# Reading a minibinder interface on toxin CcdB

An asparagine on a loop of toxin CcdB from Rhizomicrobium is the meeting point of this binding site. Both the N-terminal loop and the second helix of a 69-residue minibinder reach it and form hydrogen bonds with it.

Target sequence: MKQFDVFTNPDPASAKSHPYLVVLQSDVLDRLNTRIVAPLIPPTSLPFFERLMPVVSVEGASYVIDPTNMGAVHVRMLKNPVASLSGYRERILAAIDLVIVGI

Starting binder: SWHALLIGVTPRGTRSKRRWQERRLAEAEAEGASEEKIQMIRFLIMKLEQQEQALREMRAAAGLPPEDD

Computed backbone of the complex, before any changes:
């Protein structure tokens, strides 16, 4: 797996509200048995800060990356890769920067 | 909840992140930062408050004691 790979959410209790997750962790850390990820959530009618929560396309539908809910999962949870968001790299990294460092 | 998937996410750790953002908000206000920056920090605080509450509810539902000092 690589940075920005997208997986289906393996947890059936949260998969409806959080259907996917994206790997945020740098590939230089690929020896670790955990990966830092963020959920993708369906777009809502509420206005969100698009810089903080980028709109992306996965499997023909639009989603929002929510880096405010990022965290570590064990690599064994990452079994069903479906896409890559590497084309959104700059936007995703800018959103992480807003969560960690700020404007 | 989504947080059940995550390793090591706790109400105490989330509170620490929220309090850091609260200090950052106070600094930004004192510096006269843009309204956009101020509103973004307030949004982060709100998200962390929601996460903190969800984690407390998840612990209570599992029969665990509150995680406080």
């Amino acid at each position: 797996m690589k940075q920005f790979d997208v997986f289906t959410n393996p947890d059936p209790a949260s998969a409806k509200s959080h259907p996917y997750l994206v790997v945020l962790q740098s590939d230089v850390l690929d020896r670790l048995n955990t990966r830092i990820v963020a959920p993708l959530i369906p777009p809502t009618s509420l206005p969100f800060f698009e810089r903080l929560m980028p709109v992306v396309s996965v499997e023909g539908a639009s989603y929002v990356i929510d880096p405010t809910n990022m965290g570590a999962v064990h690599v064994r949870m990452l079994k069903n890769p479906v896409a890559s968001l590497s084309g959104y790299r700059e936007r995703i990294l800018a959103a992480i920067d807003l969560v960690i460092v700020g404007i | 909840s989504w947080h059940a998937l995550l390793i090591g996410v706790t109400p105490r750790g989330t509170r620490s992140k929220r309090r850091w953002q609260e200090r950052r908000l106070a600094e930004a206000e004192a510096e006269g930062a843009s309204e956009e920056k101020i509103q973004m920090i307030r949004f982060l605080i709100m998200k962390l408050e929601q996460q903190e509450q969800a984690l407390r509810e998840m612990r209570a539902a599992a029969g665990l004691p509150p995680e406080d000092d």

All structures here are predicted, and every binding outcome is inferred from them rather than measured.

The asparagine is the target's N69. Beside it, the binder's loop lies against a largely nonpolar patch and follows the target strand from G71 to H74. The binder's helix 2 extends from N69 past the target's F49, R51 and L52 to its last residue, I103. Each variant is made from, and compared with, the best design so far, called the current lead.

## The N-terminal loop and the middle of helix 2

The first variant is W2Y+M40L. In the binder's loop, W2 touches the target's H18, L21, V37, A38, P39 and N69 and hydrogen-bonds to the N69 backbone. On helix 2, M40 rests against the target's F49, L98 and I103. Predicted affinity increases, and the pair is carried forward.

Y2 gives up V37 and A38 but keeps the other contacts, including the hydrogen bond. L40 meets the target's L52, G102 and I103, while the binder's E36 gains contact with I103 and its L44 leaves L52. Both changes preserve the side chain's character and may refine the fit, but neither can be credited alone.

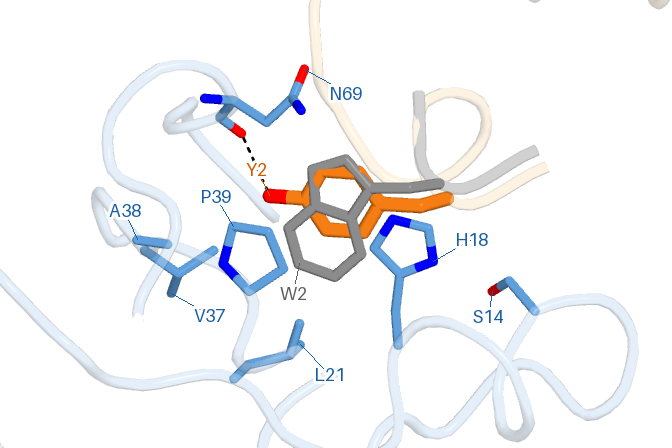
W2Y, with the old side chain in gray, the new one in orange and target residues including H18, L21, P39 and N69 in blue. In every panel, a dashed line is a polar contact in that particular model; the discussion ignores those that don't recur across predictions.

I7S alters a loop residue that lies against the target's T34, A72, V73 and H74 and shares a backbone hydrogen bond with A72. The variant is a far poorer predicted binder. Serine retains the bond but touches only A72, and the binder's L40 loses L52. Backbone pairing apparently needs the support of a side chain that covers the neighboring strand surface.

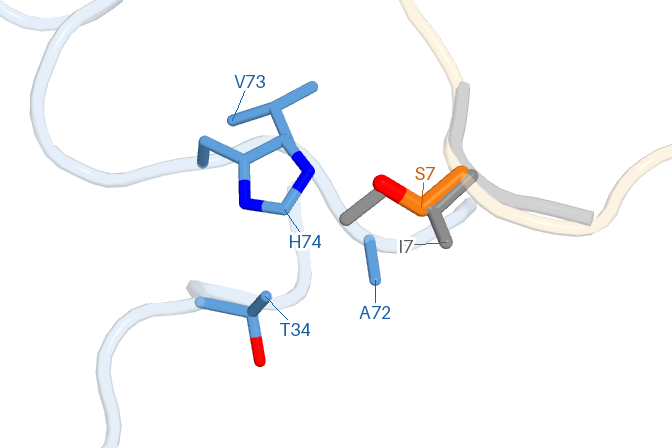
I7S beside the target's T34, A72, V73 and H74.

Next door, L6F puts an aromatic ring in place of a leucine that sits on the target's G71. The modelled interface deteriorates sharply, and no reliable binding arrangement emerges. Glycine has no side chain, so leucine may be fitting closely against the target backbone in a way the ring cannot copy.

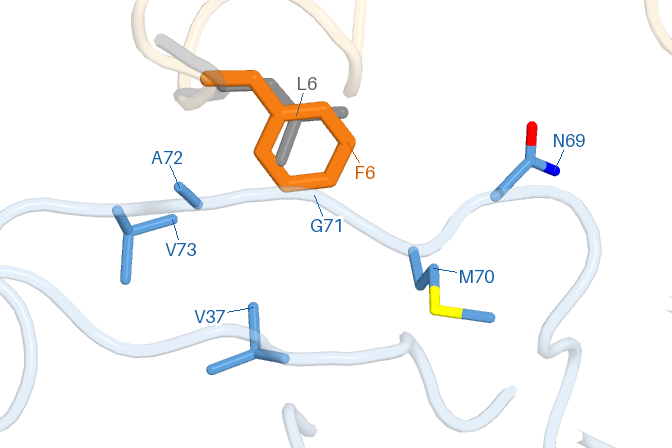
L6F near the target's V37 and the stretch from N69 to V73.

H3Y replaces a loop histidine that hydrogen-bonds to the target's N69. This variant outperforms the current lead in silico and takes its place. Tyrosine also forms a hydrogen bond with N69 and now lies against it as well. The larger ring probably adds buried surface without sacrificing the polar interaction.

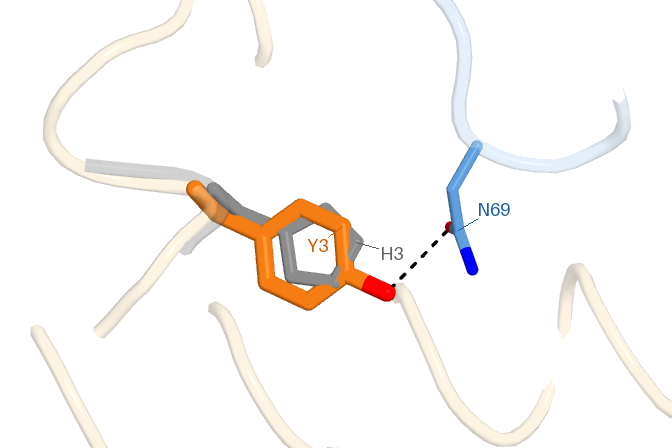
H3Y next to the target's N69.

## Helix 2 along R51, I103 and F49

The binder's E36 forms a salt bridge with the target's R51 and touches I103. With E36K, predicted affinity decreases greatly. Lysine finds no lasting partner, and contacts from the binder's L5 to P10 and from its F43 to F48 disappear. The likely cause is electrostatic, since a positive charge now stands where a negative one complemented the arginine.

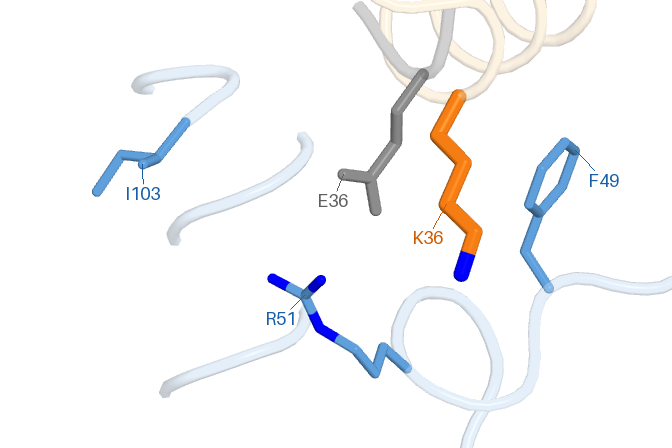
E36K with the target's F49, R51 and I103.

K37I changes the adjacent helix residue, a lysine lying against the target's I103. The result is expected to be a weaker binder. Isoleucine makes no consistent target contact, the binder's E36 and L40 both lose I103, and its L5 loses P10. Lysine's long, flexible chain may reach the target's C-terminal end where a short, branched one cannot, however hydrophobic it is.

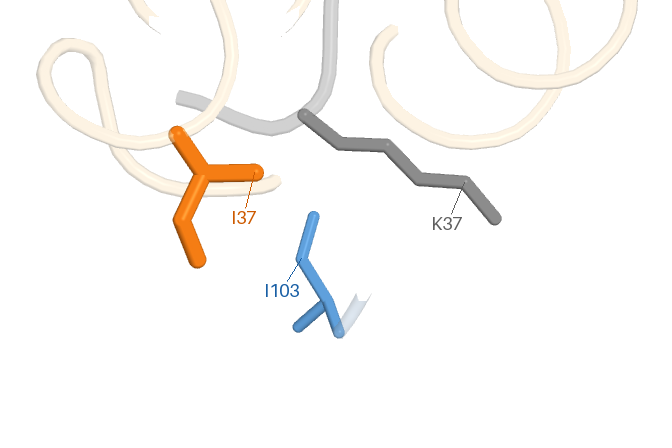
K37I beside the target's I103.

Farther along helix 2, F43L replaces a ring nestled among the target's F48, F49, L52 and M53. It underperforms in silico. Leucine reaches only F49 and L52, and the binder's Q39 also parts from F49. This hydrophobic patch seems to call for the breadth of an aromatic side chain.

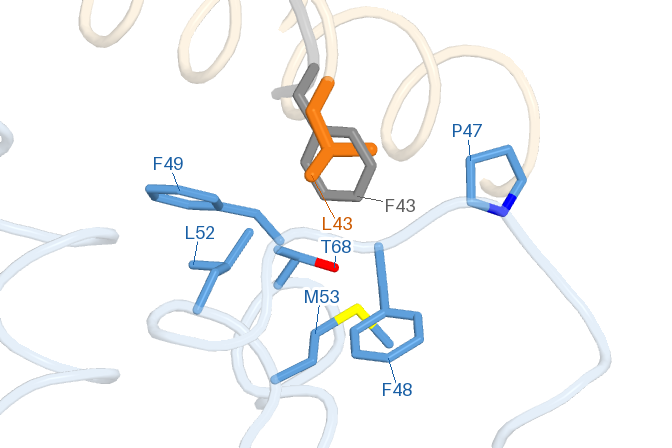
F43L among target residues including F48, F49, L52 and M53.

## The loop from its tip to the target strand

S1R changes the binder's first residue, which only grazes the target's D11, A13 and S14. Predicted affinity decreases steeply, and the binder's placement becomes uncertain. An acidic D11 nearby might seem to invite arginine, but the tip may lack room for it. The faint contacts of serine do not settle the cause.

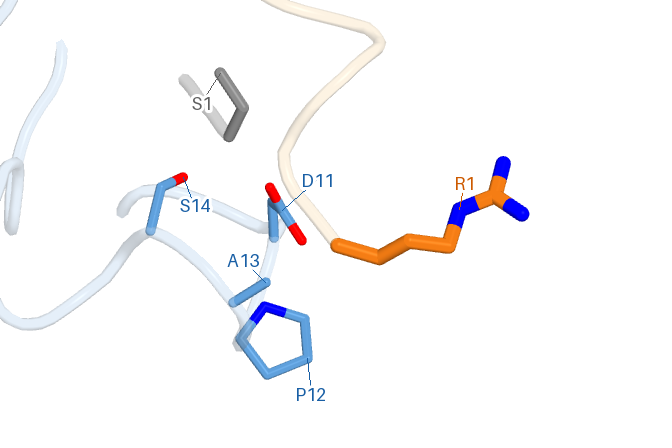
S1R, laid onto the earlier design's pose, near the target's D11, P12, A13 and S14.

In the current lead, I7 touches the target's A72, V73 and H74 and pairs with the A72 backbone. I7Y gives a poorer predicted binder. Tyrosine keeps its interactions with A72 and reaches T34, but loses V73 and H74, while the binder's L5 leaves P10. The penalty is milder than with serine, suggesting that bulk helps here but does not substitute for isoleucine's compact, nonpolar shape.

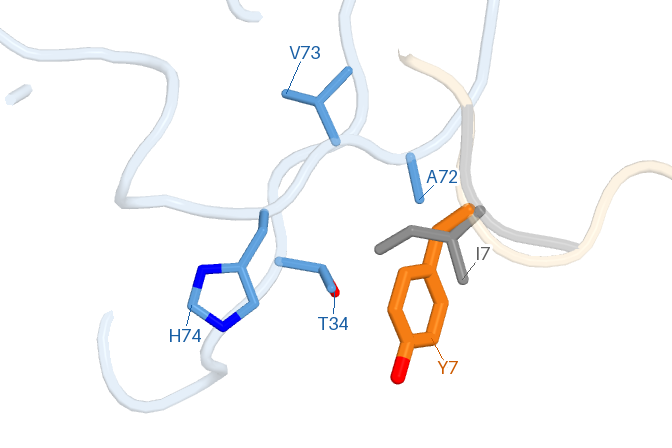
I7Y against the target's T34, A72, V73 and H74.

L6V shortens the binder side chain that covers the target's G71. The variant is expected to be a much weaker binder. Valine still touches G71, so the contacts do not explain the loss. Its shorter reach, or its branching close to the backbone, may alter how the loop sits.

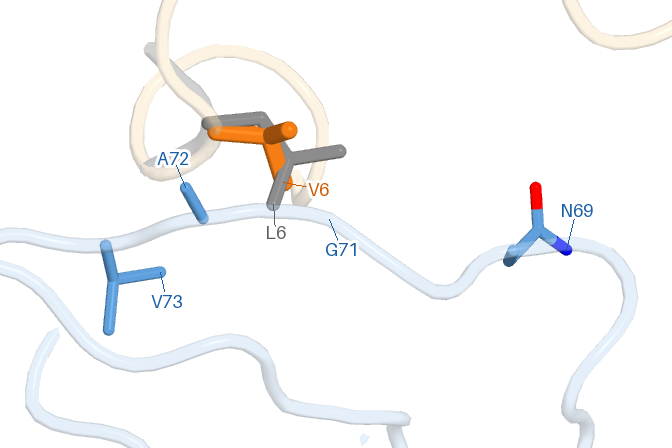
L6V with the target's N69, G71, A72 and V73.

The binder's Y2 lies among the target's H18, L21, P39 and N69 and hydrogen-bonds to the N69 backbone. With Y2V, the modelled interface deteriorates severely, leaving no trustworthy arrangement to inspect. Valine has neither the broad ring nor the side-chain hydrogen-bond donor that tyrosine and tryptophan share, and either absence could matter.

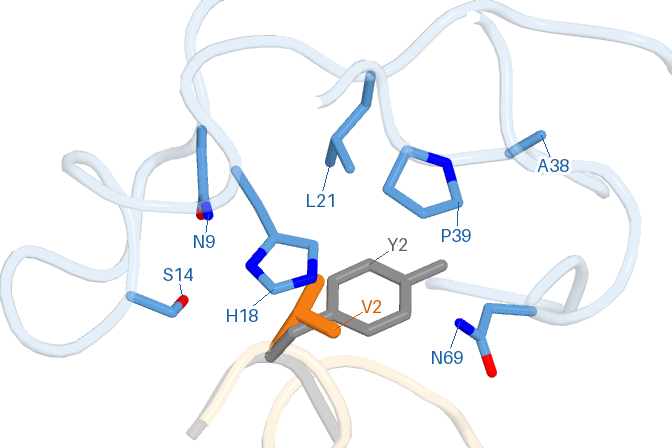
Y2V amid target residues including H18, L21, P39 and N69.

L6F now returns in a binder that carries Y3, again replacing the leucine on the target's G71. It underperforms by a wide margin in silico. This time the ring can be placed, touching the target's N69, M70, G71 and V73. The binder's L5 also gains L21, and its R24 bonds to the backbone of the target's V101. Extra contacts need not mean a better fit, and accommodating the ring may strain the loop.

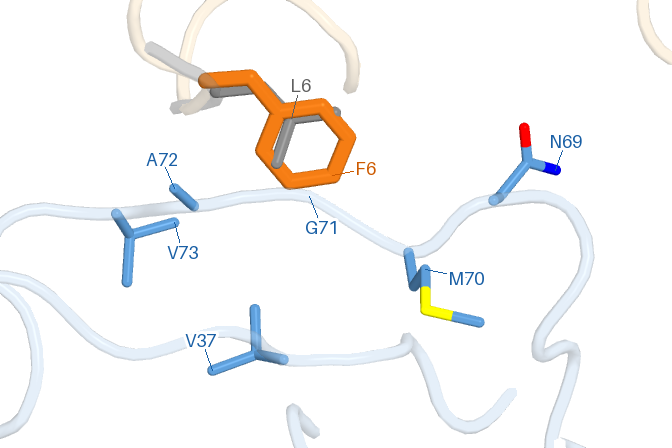
L6F alongside the target's N69, M70, G71 and V73.

## Both helices and the pocket by H18

Q21R lies on the binder's helix 1, where glutamine has no persistent contact with the target. The variant is a better predicted binder and becomes the current lead. Arginine forms a hydrogen bond to the backbone of the target's V99. Its length probably bridges a gap that glutamine cannot, and its guanidinium group suits the carbonyl oxygens often left exposed near the end of a helix.

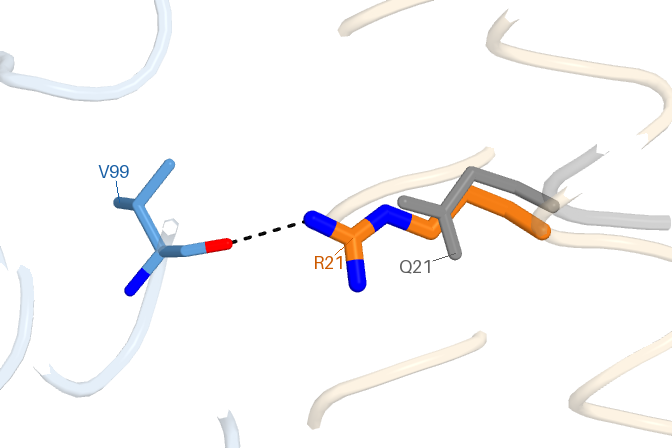
Q21R near the target's V99.

Y2M puts a flexible, sulfur-containing chain where the binder's tyrosine meets the target's H18, L21 and P39 and bonds to N69. Predicted affinity decreases dramatically, and the complex cannot be modelled with confidence. Methionine is longer than valine yet fares similarly, which suggests that hydrophobic reach alone does not satisfy this pocket.

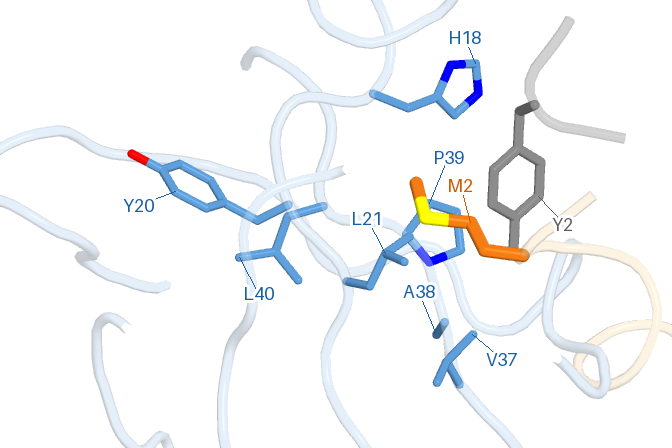
Y2M, overlaid on the earlier design's pose, with target residues including H18, L21, V37 and P39.

On helix 2, L40 now contacts the target's F49, G102 and I103. L40G yields a much poorer predicted binder. Glycine hardly reaches F49 and I103, the binder's E36 loses I103, and its K37 loses a hydrogen bond to the I103 backbone. Removing the side chain probably leaves a hollow in the hydrophobic interface, and glycine may also loosen the helix that positions those neighbors.

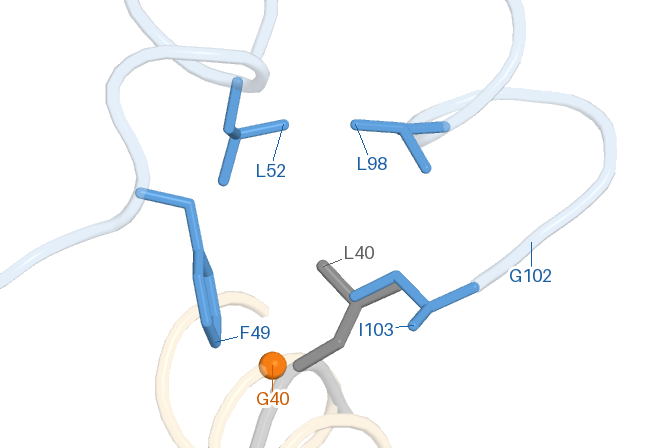
L40G facing the target's F49, L52, L98, G102 and I103.

Y2V is tried again with R21 present, replacing the ring that touches the target's H18, L21, P39 and N69. The design is expected to be a far weaker binder, and once more it has no dependable position on the target. The added bond from helix 1 apparently cannot make up for the tyrosine.

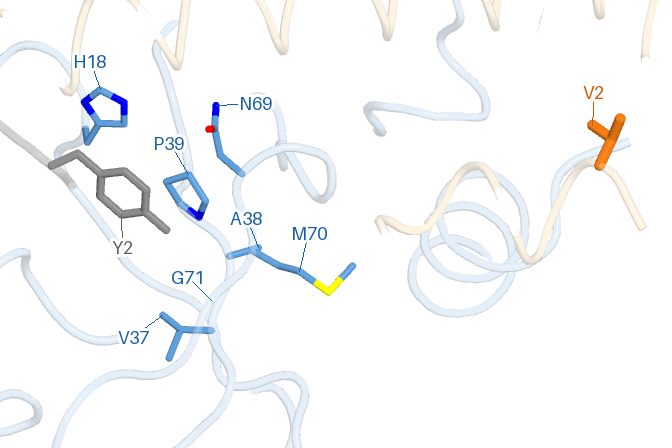
Y2V, superimposed on the earlier design's pose, near the target's H18, V37, P39 and N69.

Q39F exchanges a helix 2 glutamine that leans on the target's F49 for phenylalanine. Predicted affinity is essentially unchanged, so the current lead keeps Q39. The new ring touches F49 and gains no other partner. This position may lie at the rim of the patch, where added hydrophobic surface stays largely exposed.

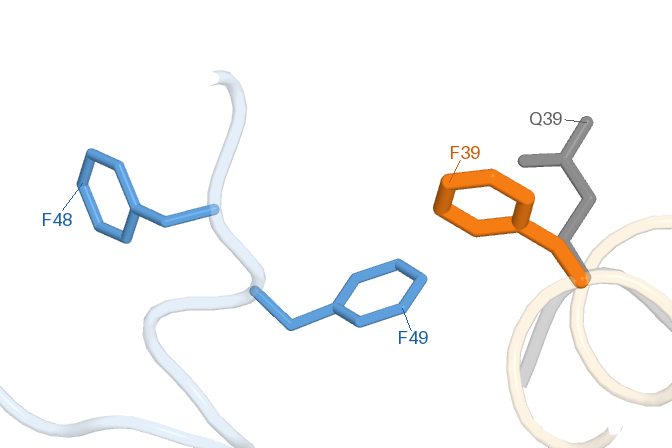
Q39F beside the target's F48 and F49.

## The contacts at R51 and G71

E36A places a methyl group where the binder's glutamate pairs with the target's R51 and touches I103. The modelled interface deteriorates greatly. Alanine forms no salt bridge and only brushes I103, and the binder's K37 loses its bond to the I103 backbone. Since a neutral residue is also very costly, repulsion alone is unlikely to explain E36K. The glutamate's own interactions appear to matter.

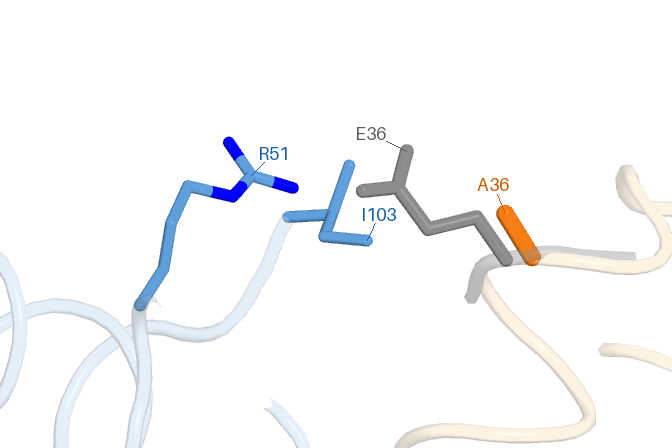
E36A with the target's R51 and I103.

L6H brings a polar ring to the loop position where leucine covers the target's G71. In silico, it underperforms heavily, and no convincing binding geometry is found. Together with phenylalanine and valine, histidine points to a narrow preference for leucine's length and shape, although the structural cause remains uncertain.

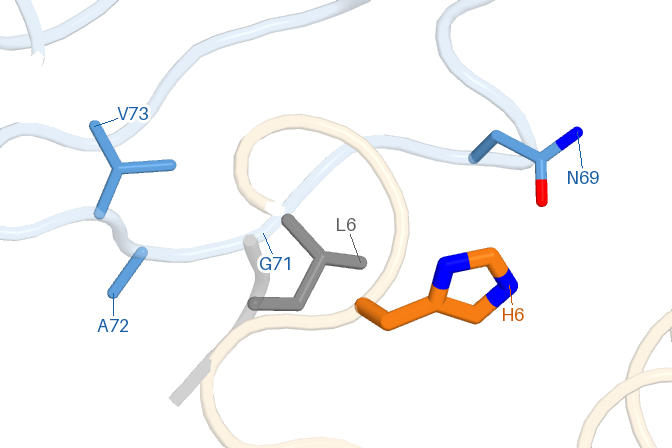
L6H, placed on the earlier design's pose, beside the target's N69, G71, A72 and V73.

## The interface as a whole

The best design overall carries W2Y+H3Y+Q21R+M40L. It is a far better predicted binder than the starting design, and its interface is modelled with confidence.

Final binder: SYYALLIGVTPRGTRSKRRWRERRLAEAEAEGASEEKIQLIRFLIMKLEQQEQALREMRAAAGLPPEDD

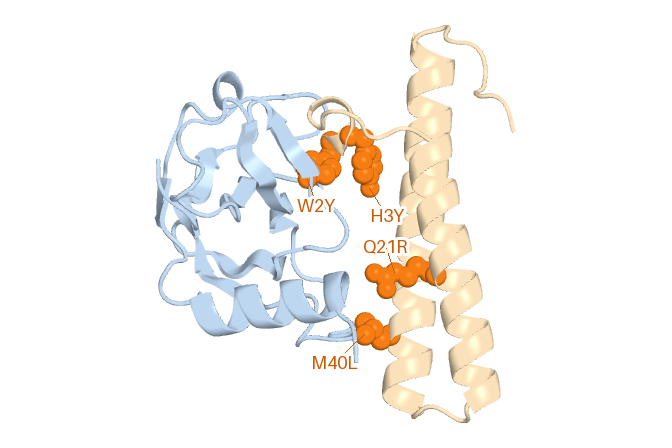
The whole final complex, with the target in pale blue, the binder in pale orange and the side chains that differ from the start as orange spheres.

In the binder's loop, the predictions favor an aromatic hydrogen-bond donor at position 2, filling the target's pocket at H18, L21 and P39, and a tyrosine at position 3 against the target's N69. They favor leucine at position 6 over the target's G71 and isoleucine at position 7 along A72 to H74. Arginine at position 1, valine or methionine at 2, and every replacement tried at 6 and 7 are disfavored.

On the binder's helices, the predictions favor arginine at 21 for the target's V99 backbone, glutamate at 36 for R51 and lysine at 37 for I103. A hydrophobic side chain such as leucine at 40 and a phenylalanine at 43 cover the surface around the target's F49, whereas a ring at 39 adds nothing evident. The binder's K47 and Q51 keep polar links to the target's D66, T68 and N69, though their contribution is untested. The changes to avoid here are those that remove the acid facing R51, swap the lysine beside I103 for a short branched residue, or shrink the side chains over the hydrophobic patch.